Designing a minibinder against an Smr domain-containing protein

The target was an Smr domain-containing protein from a Saprospirales bacterium, and the sequence used may be just one domain of it: MINPNELWVGDTLQVISIGIVGKYDSHKGSIVIIDCKGNKISADKSDIRIYTQPKQEVKIAFEDEVVLKSKIKFNDTLDLHLNILAPHMEHQEQSRILDFQIEKARQFVEDAIENNRSKILIIHGKGSGVLKSETLEMLKDFYKVRYTFDKNDGGATEIWLDI

The site lay on its beta strands, where aromatic and charged side chains sit together. The starting binder was a helical protein of 77 residues: SEEEDAGLSPEERMRRRVERRLAFLAQQYPDLSEYFKAAMEKIMAGEDVKAALDEAENNMGPIPKTLKDMMAQMKAL

A model of the two together, with the target as the first chain:
């Protein structure tokens, strides 16, 4: 089991359960954020290993990353449902799950602004309303957030950004 | 809000007032929300406010007098 505190940005990691390979981005406690060609995914440290690339694969992966990054459209929807966002966290404490979900939502808004997106959608579900409330509170940190609209009968928030 | 409008020209403040009113209407009239949002998009992109509102009103078709009056008020700003 890797120690996330010993990882450096750019370290190549593999998510064992799904086989996806990406670059270490960050971590919060036991949760590691991996950048997979512009798509950030999260995995528990127990589901992560340091990936050693074959010489030819390293070269191909580098060129593919550059090409794919230039051709990959930004995904304007983030689904915070735990089974989609981070199924490995199913047994984590609720406060840690919430912190992780809000961190991912914050990063998504930051990324959307950087990519000049005018409209994005965050799916947080109805549930107890805590995730929705915390998401709306987090959005107040962004002066670029111009308007928000309720979607999916309260299960999502549409966000209009000032570009 | 007045704080959000700090540093804006009078014209930009007026555009923001219209945008906020349209956002309110989009929530108050869910069946017409797409038309109000379409007008908001055009106004945020810098297009003429009256033209954007006229187009939205035309696309909505028949609407209640109360809403028609609200549209006229926005065009007069």
């Amino acid at each position: 089991m890797i120690n996330p505190n010993e990882l450096w940005v750019g370290d190549t990691l593999q998510v064992i359960s799904i086989g996806i390979v990406g670059k270490y981005d960050s971590h919060k406690g036991s949760i590691v954020i991996i950048d997979c060609k512009g798509n950030k995914i999260s995995a528990d440290k127990s589901d992560i290993r340091i990936y050693t690339q074959p010489k030819q694969e390293v070269k191909i992966a580098f060129e593919d990353e550059v090409v794919l990054k230039s051709k990959i459209k930004f995904n304007d929807t983030l689904d915070l449902h735990l089974n989609i966002l981070a199924p490995h966290m199913e047994h984590q404490e609720q406060s840690r799950i919430l912190d992780f979900q809000i961190e991912k939502a914050r990063q998504f808004v930051e990324d959307a602004i950087e990519n000049n997106r005018s409209k994005i959608l965050i799916i947080h579900g109805k549930g107890s309303g805590v995730l929705k409330s915390e998401t709306l509170e987090m959005l107040k940190d962004f002066y670029k957030v111009r308007y928000t609209f309720d979607k999916n009968d309260g299960g999502a928030t549409e966000i209009w950004l000032d570009i | 809000s007045e704080e959000e409008d700090a540093g804006l020209s009078p014209e930009e403040r007026m555009r923001r007032r219209v945008e906020r009113r349209l956002a309110f209407l989009a929530q108050q009239y869910p069946d017409l929300s797409e038309y109000f949002k379409a007008a908001m998009e055009k106004i945020m992109a810098g297009e003429d406010v009256k033209a954007a509102l006229d187009e939205a009103e035309n696309n909505m078709g028949p609407i209640p007098k109360t809403l028609k009056d609200m549209m006229a008020q926005m065009k007069a700003l």

Its first two helices faced the target's aromatic Tyr147, Phe149 and Trp160, flanked by Lys119, Arg146, Lys151 and Glu158. All structures and outcomes here were computed by a predictive model, not measured. Each candidate was made from the best design so far and compared with it.

The first candidate was p.Glu19Trp, and the modelled interface deteriorated sharply. Binder Glu19, on helix 1, had formed a salt bridge with target Arg146 while hydrogen bonding to Tyr147 and resting against it. Tryptophan is bulky and cannot supply that negative charge, which may be why no reliable binding arrangement emerged.

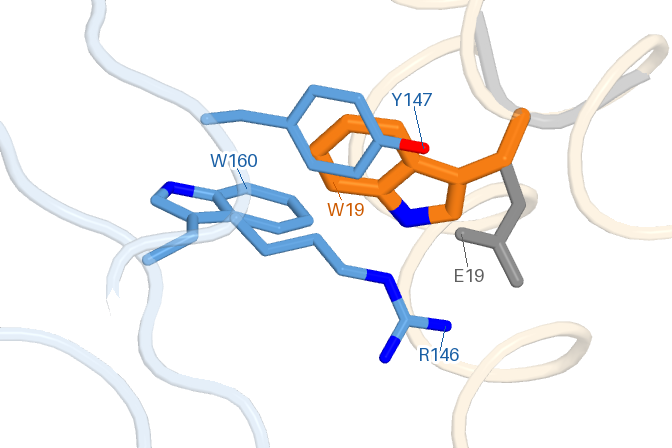
The p.Glu19Trp edit overlaid on the earlier pose near target Arg146, Tyr147 and Trp160, with the old side chain gray, the new one orange and target residues blue. These views use one predicted model apiece and draw its polar contacts as dashes; the description keeps to bonds found in a majority of the models.

Next came p.Arg16Asn/p.Ala23Gly/p.Met40Leu, which scored far below the starting design. Binder Arg16 had lain against target Arg146, Ala23 against Tyr147 and Phe149, and Met40, on helix 2, against both those rings and Trp160. The model could not place this candidate with confidence. Glycine can loosen a helix and leucine is less adaptable than methionine, but no single edit could be blamed.

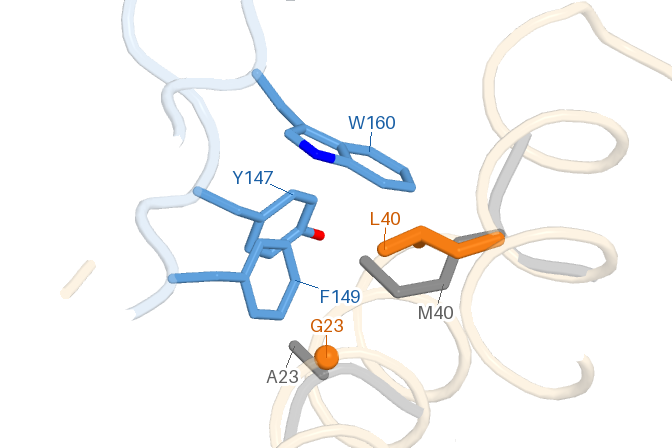
The p.Met40Leu and p.Ala23Gly edits overlaid on the earlier pose, with target Tyr147, Phe149 and Trp160.

For p.Gln27Asn, the predicted effect was strongly positive. Binder Gln27, on helix 1, had only grazed target Thr148 and Phe149. Asparagine hydrogen bonded to the backbone of Thr148 and Asp150 and settled against Phe149. Being one carbon shorter apparently put the same amide group at the right distance from the strand. This became the best design so far.

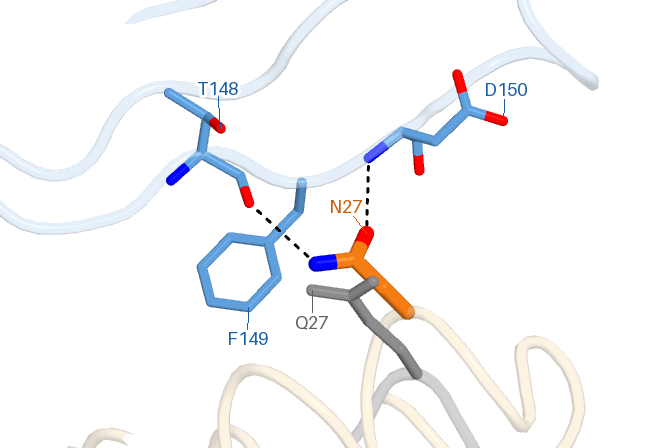
The p.Gln27Asn edit with target Thr148, Phe149 and Asp150.

With p.Glu19Gln/p.Ala23Met/p.Lys37Phe, the modelled interface deteriorated badly. The edits removed the charge that binder Glu19 offered target Arg146, enlarged a small residue facing Tyr147 and Phe149, and took away the salt bridge from binder Lys37 to target Glu158. Any of these could have mattered, and the predicted arrangement was too uncertain to read new contacts from.

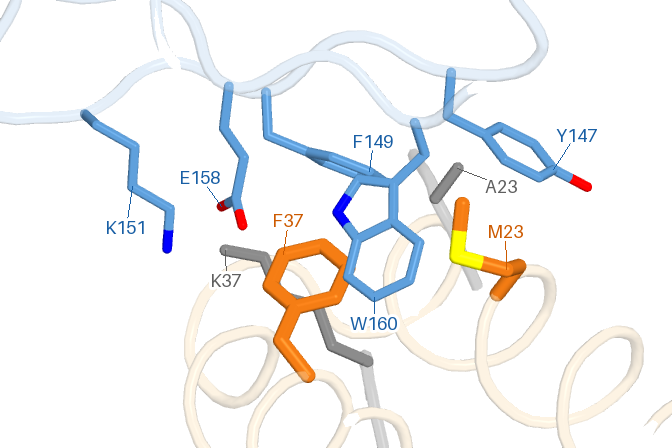
The p.Lys37Phe and p.Ala23Met edits with target Tyr147, Phe149, Lys151, Glu158 and Trp160.

The candidate p.Lys37Asn scored far below the best design so far. On helix 2, binder Lys37 had lain across target Phe149 and Trp160 and paired with Glu158, despite the like charge of nearby Lys151. Asparagine still touched the rings and hydrogen bonded to Lys151, but the salt bridge was gone, as was the packing of binder Glu19 on Tyr147. The ion pair seemed to be worth more than relief from repulsion.

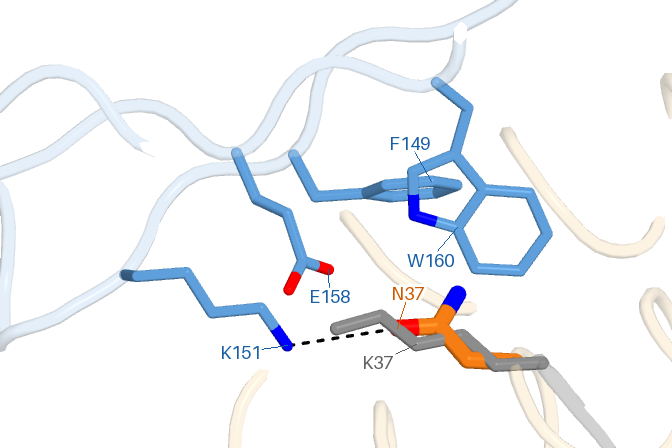
The p.Lys37Asn edit with target Phe149, Lys151, Glu158 and Trp160.

The predicted effect of p.Glu41Leu was neutral. Binder Glu41, on helix 2, had touched target Trp160 and Lys119, forming a salt bridge with the latter. Leucine kept only the Trp160 contact, suggesting that this salt bridge contributed little. The edit was not kept.

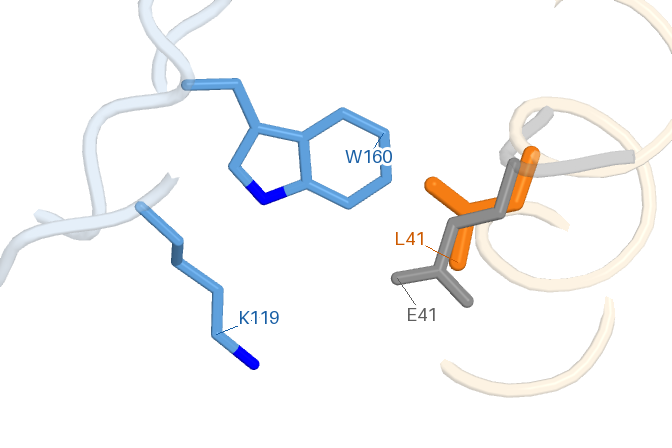
The p.Glu41Leu edit with target Lys119 and Trp160.

After p.Glu19Asp, the modelled interface deteriorated greatly. Aspartate reproduced the salt bridge to target Arg146 and the contacts with Tyr147. Elsewhere, however, binder Asn27 lost its hydrogen bond to the Asp150 backbone, and binder Arg16 and Met44 drew away from Arg146. The shorter acid may have held its partners only by shifting the binder, so reach appeared to matter as well as charge.

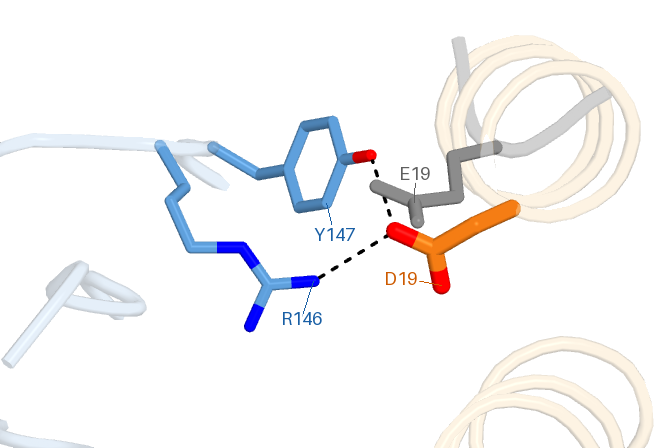
The p.Glu19Asp edit with target Arg146 and Tyr147.

The combination p.Arg17Lys/p.Leu32His/p.Phe36Leu scored above the best design so far. None of these positions, 17 on helix 1 and the others on helix 2, had a lasting contact with the target before or after. Binder Glu34 gained a salt bridge to target Lys151, while Glu19 stopped packing against Tyr147. A small adjustment of the helices could explain this, though the edit responsible was unknown. All three were carried forward.

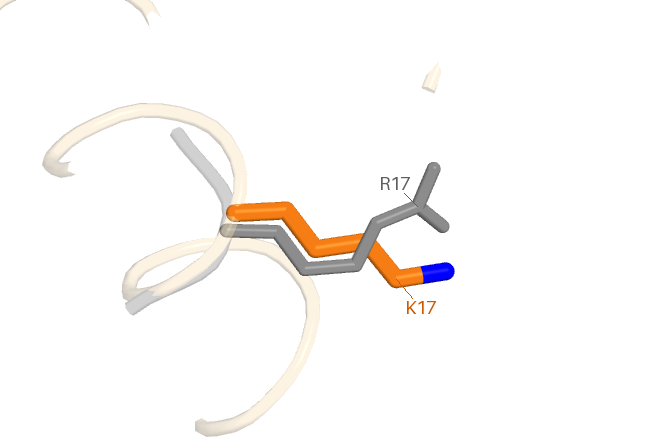
The p.Arg17Lys edit, with no target residue close enough to draw.

For p.Glu19Arg/p.Arg20Lys/p.Gly61Ala, the predicted effect was strongly negative. Binder Arg19 still hydrogen bonded to target Tyr147, but faced Arg146 with a like charge in place of a salt bridge, and binder Arg16 moved away from Arg146. Position 20 only brushed Tyr147 either way, and loop position 61 stayed off the interface. The charge reversal was the likeliest cause, although it was not tested alone.

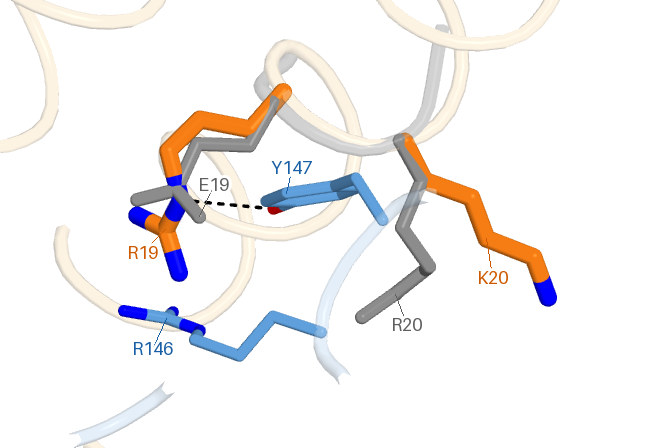
The p.Glu19Arg and p.Arg20Lys edits with target Arg146 and Tyr147.

With p.Phe24Lys, the modelled interface was essentially unchanged. Although it sat on helix 1, binder position 24 engaged the target as neither an aromatic nor a charged residue. Phenylalanine stayed.

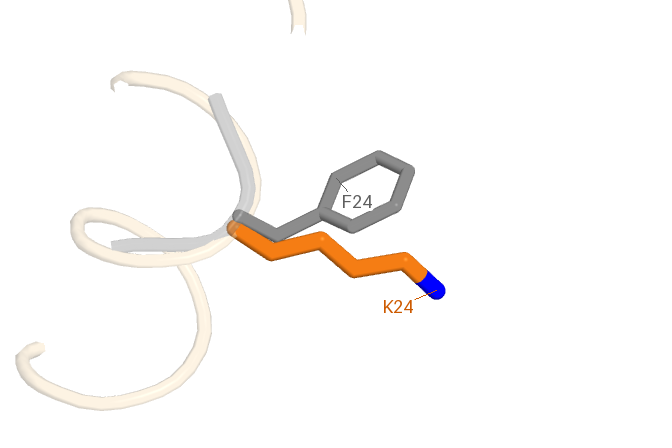
The p.Phe24Lys edit, with no target residue near enough to show.

The edit p.Lys37Arg scored below the best design so far. Arginine kept lysine's contacts with target Phe149, Trp160 and Glu158, and also remained near Lys151. Binder Glu19 regained its packing on Tyr147, but binder Glu34 lost its salt bridge to Lys151. The broader charged group may have disturbed this cluster of charges.

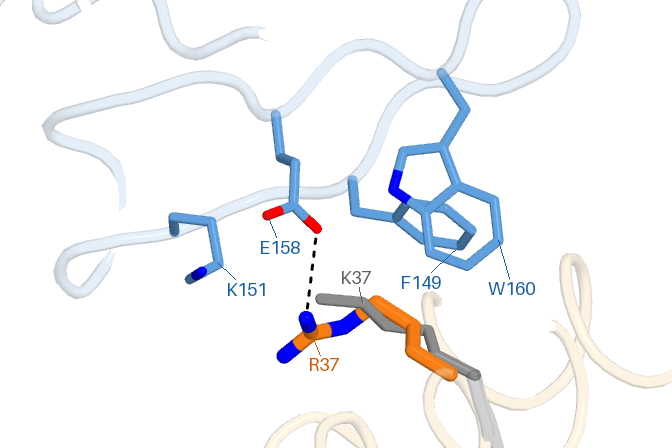
The p.Lys37Arg edit with target Phe149, Lys151, Glu158 and Trp160.

The candidate p.Gln73Lys scored about level with the best design so far. Binder position 73, on helix 4, made no consistent target contact with either side chain, and the edit was dropped.

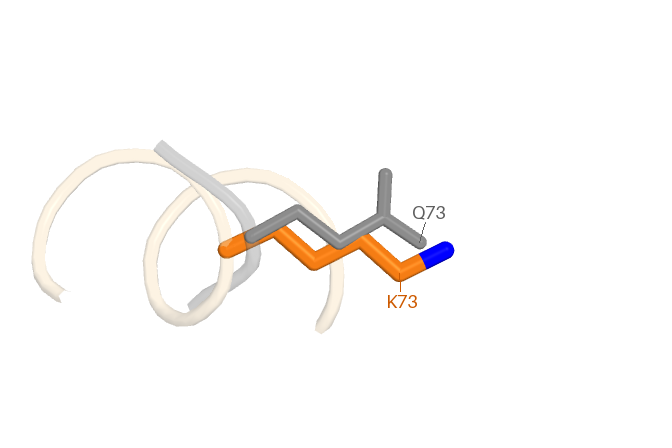
The p.Gln73Lys edit, with no target residue within drawing range.

With p.Ser33Gln, the modelled interface improved. Binder Ser33, on helix 2, had made no stable contact, whereas glutamine hydrogen bonded to the backbone of target Asp150. Its extra length probably brought a neutral polar group within reach of the strand that Asn27 already held. The edit was carried forward.

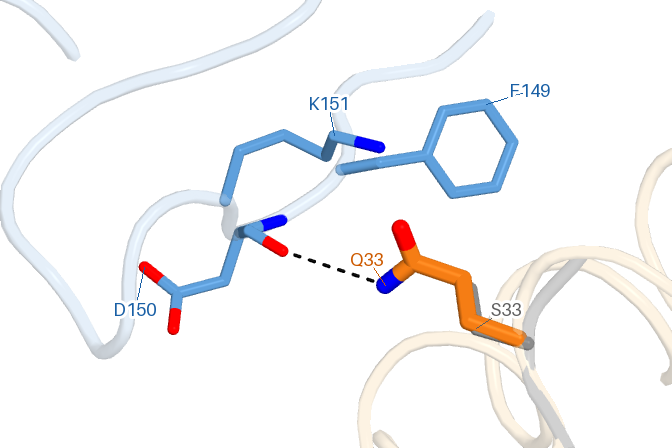
The p.Ser33Gln edit with target Phe149, Asp150 and Lys151.

The predicted effect of p.Lys37Val was large and negative. Valine still touched target Phe149 and Trp160 but could not pair with Glu158. Binder Glu34 lost its salt bridge to Lys151 and moved away from Glu158, while binder Gln33 gained a hydrogen bond to Lys151. As with asparagine, touching the rings seemed insufficient without a long, positive side chain.

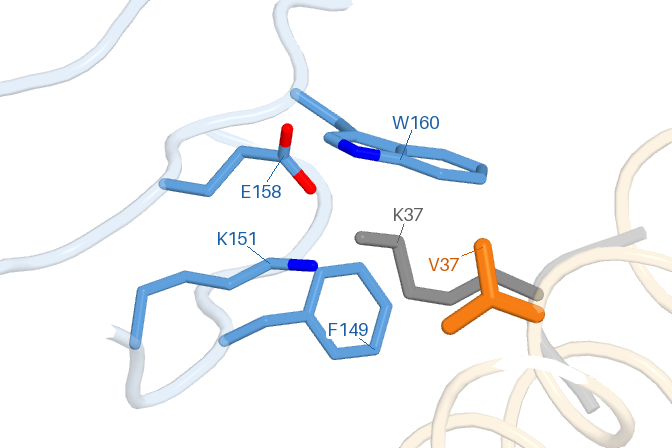
The p.Lys37Val edit with target Phe149, Lys151, Glu158 and Trp160.

Then came p.Met44Arg, and the modelled interface deteriorated. On helix 2, arginine lay against target Trp160 as methionine had, but the salt bridge between binder Glu19 and target Arg146 disappeared. An added positive charge in this neighborhood may have displaced Arg146 or competed for the glutamate.

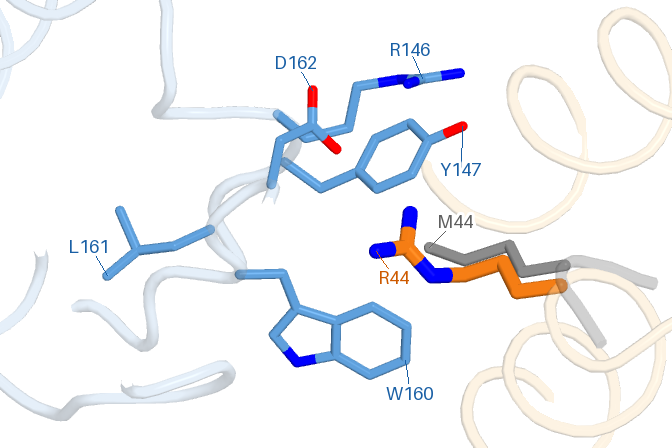
The p.Met44Arg edit with target Arg146, Tyr147, Trp160, Leu161 and Asp162.

On its own, p.Arg20Lys had no appreciable predicted effect. Both side chains at this helix 1 position merely skimmed target Tyr147, and arginine was retained. This made the edit an unlikely cause of the earlier decline with p.Glu19Arg/p.Arg20Lys/p.Gly61Ala.

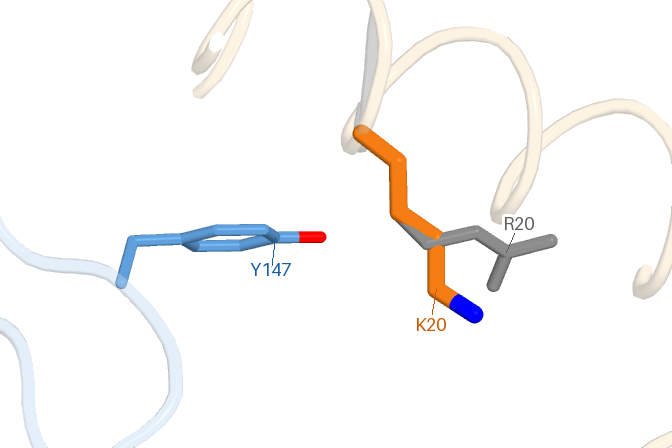
The p.Arg20Lys edit with target Tyr147.

The edit p.Glu41Arg left the modelled interface much as it was. Arginine gave up the salt bridge to target Lys119 and kept the contact with Trp160. Together with the leucine result, this suggested that charge mattered little at binder position 41. Glutamate remained.

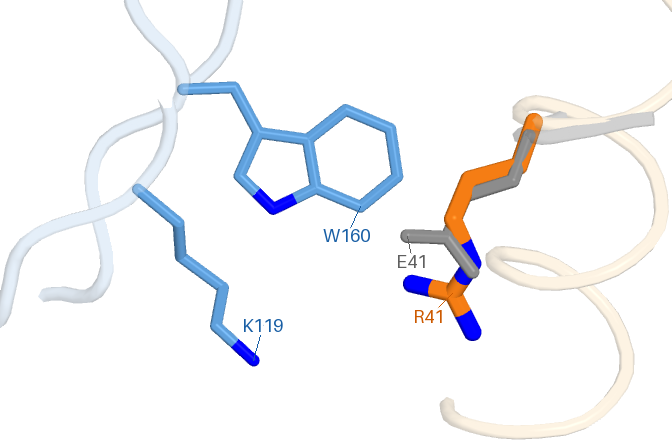
The p.Glu41Arg edit with target Lys119 and Trp160.

For p.Gln33Asp, the predicted effect was negative. Binder Gln33's hydrogen bond to the target Asp150 backbone vanished with nothing in its place, and binder Glu34 moved away from target Glu158. Like the original serine, aspartate was probably too short, and it also lacks glutamine's amide hydrogen bond donor.

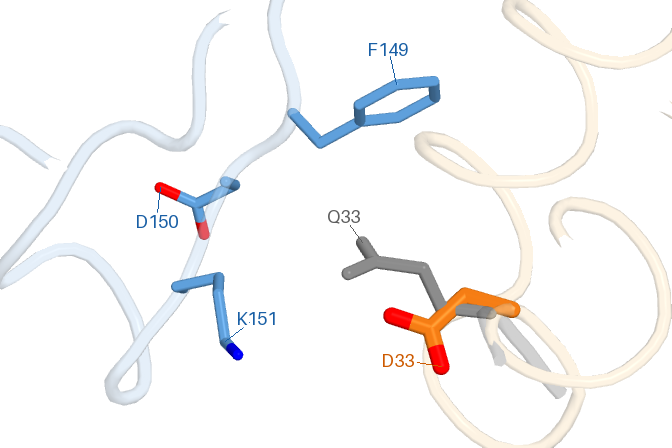
The p.Gln33Asp edit with target Phe149, Asp150 and Lys151.

The candidate p.Arg16Ala/p.Glu19Tyr/p.Ala26Arg scored far below the best design so far. These helix 1 edits removed a like charge near target Arg146, replaced the glutamate paired with Arg146, and put a large residue where alanine had fitted against Phe149. No dependable complex was predicted. Losing Glu19 matched earlier declines, but crowding at position 26 could also have contributed.

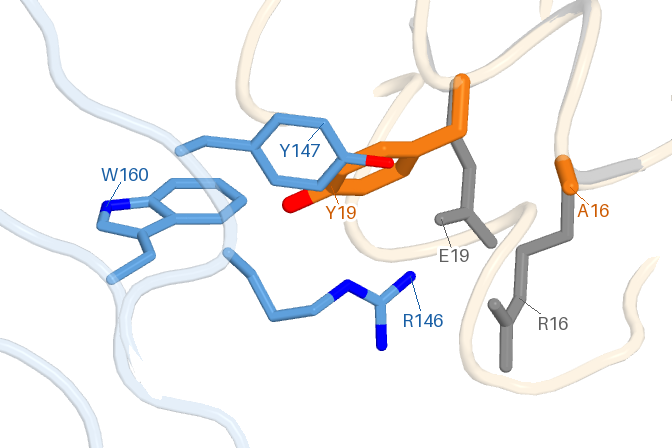
The p.Glu19Tyr and p.Arg16Ala edits overlaid on the earlier pose, with target Arg146, Tyr147 and Trp160.

The best design overall carried p.Arg17Lys/p.Gln27Asn/p.Leu32His/p.Ser33Gln/p.Phe36Leu. It scored far above the start, and its interface was predicted with confidence. Its sequence was: SEEEDAGLSPEERMRRKVERRLAFLANQYPDHQEYLKAAMEKIMAGEDVKAALDEAENNMGPIPKTLKDMMAQMKAL

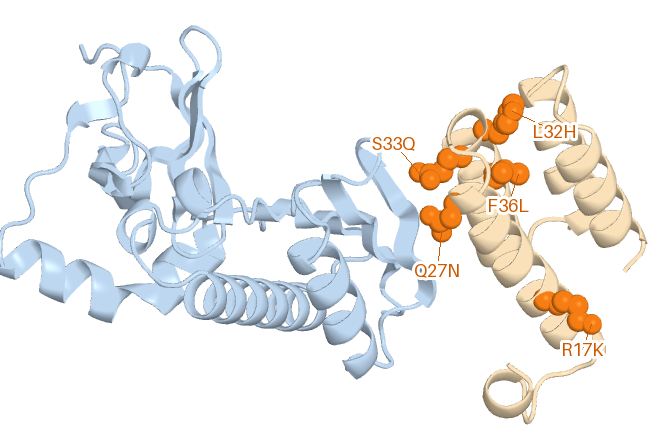
The whole final complex, with the target pale blue, the binder pale orange and side chains that differ from the start as orange spheres.

The predictions favored a binder that covered the target's aromatic patch and made polar contacts of the right length around it. That meant glutamate at binder position 19 for target Arg146 and Tyr147, and lysine at 37 to cross Phe149 and Trp160 and meet Glu158. Neutral amides suited the target backbone, with the shorter asparagine at 27 for Thr148 and Asp150 and the longer glutamine at 33 for Asp150. Binder Glu34 added a salt bridge to Lys151, though it was never edited directly.

Binder Ala23, Ala26, Met40 and Met44 supplied nonpolar cover for the rings, but the first three were only changed alongside other edits, so their individual requirements remained uncertain. Positions 20, 24, 41 and 73 tolerated the substitutions tried. The predictions argued against replacing Glu19 or Lys37, even with a residue of the same charge, and against aspartate at 33 or arginine at 44.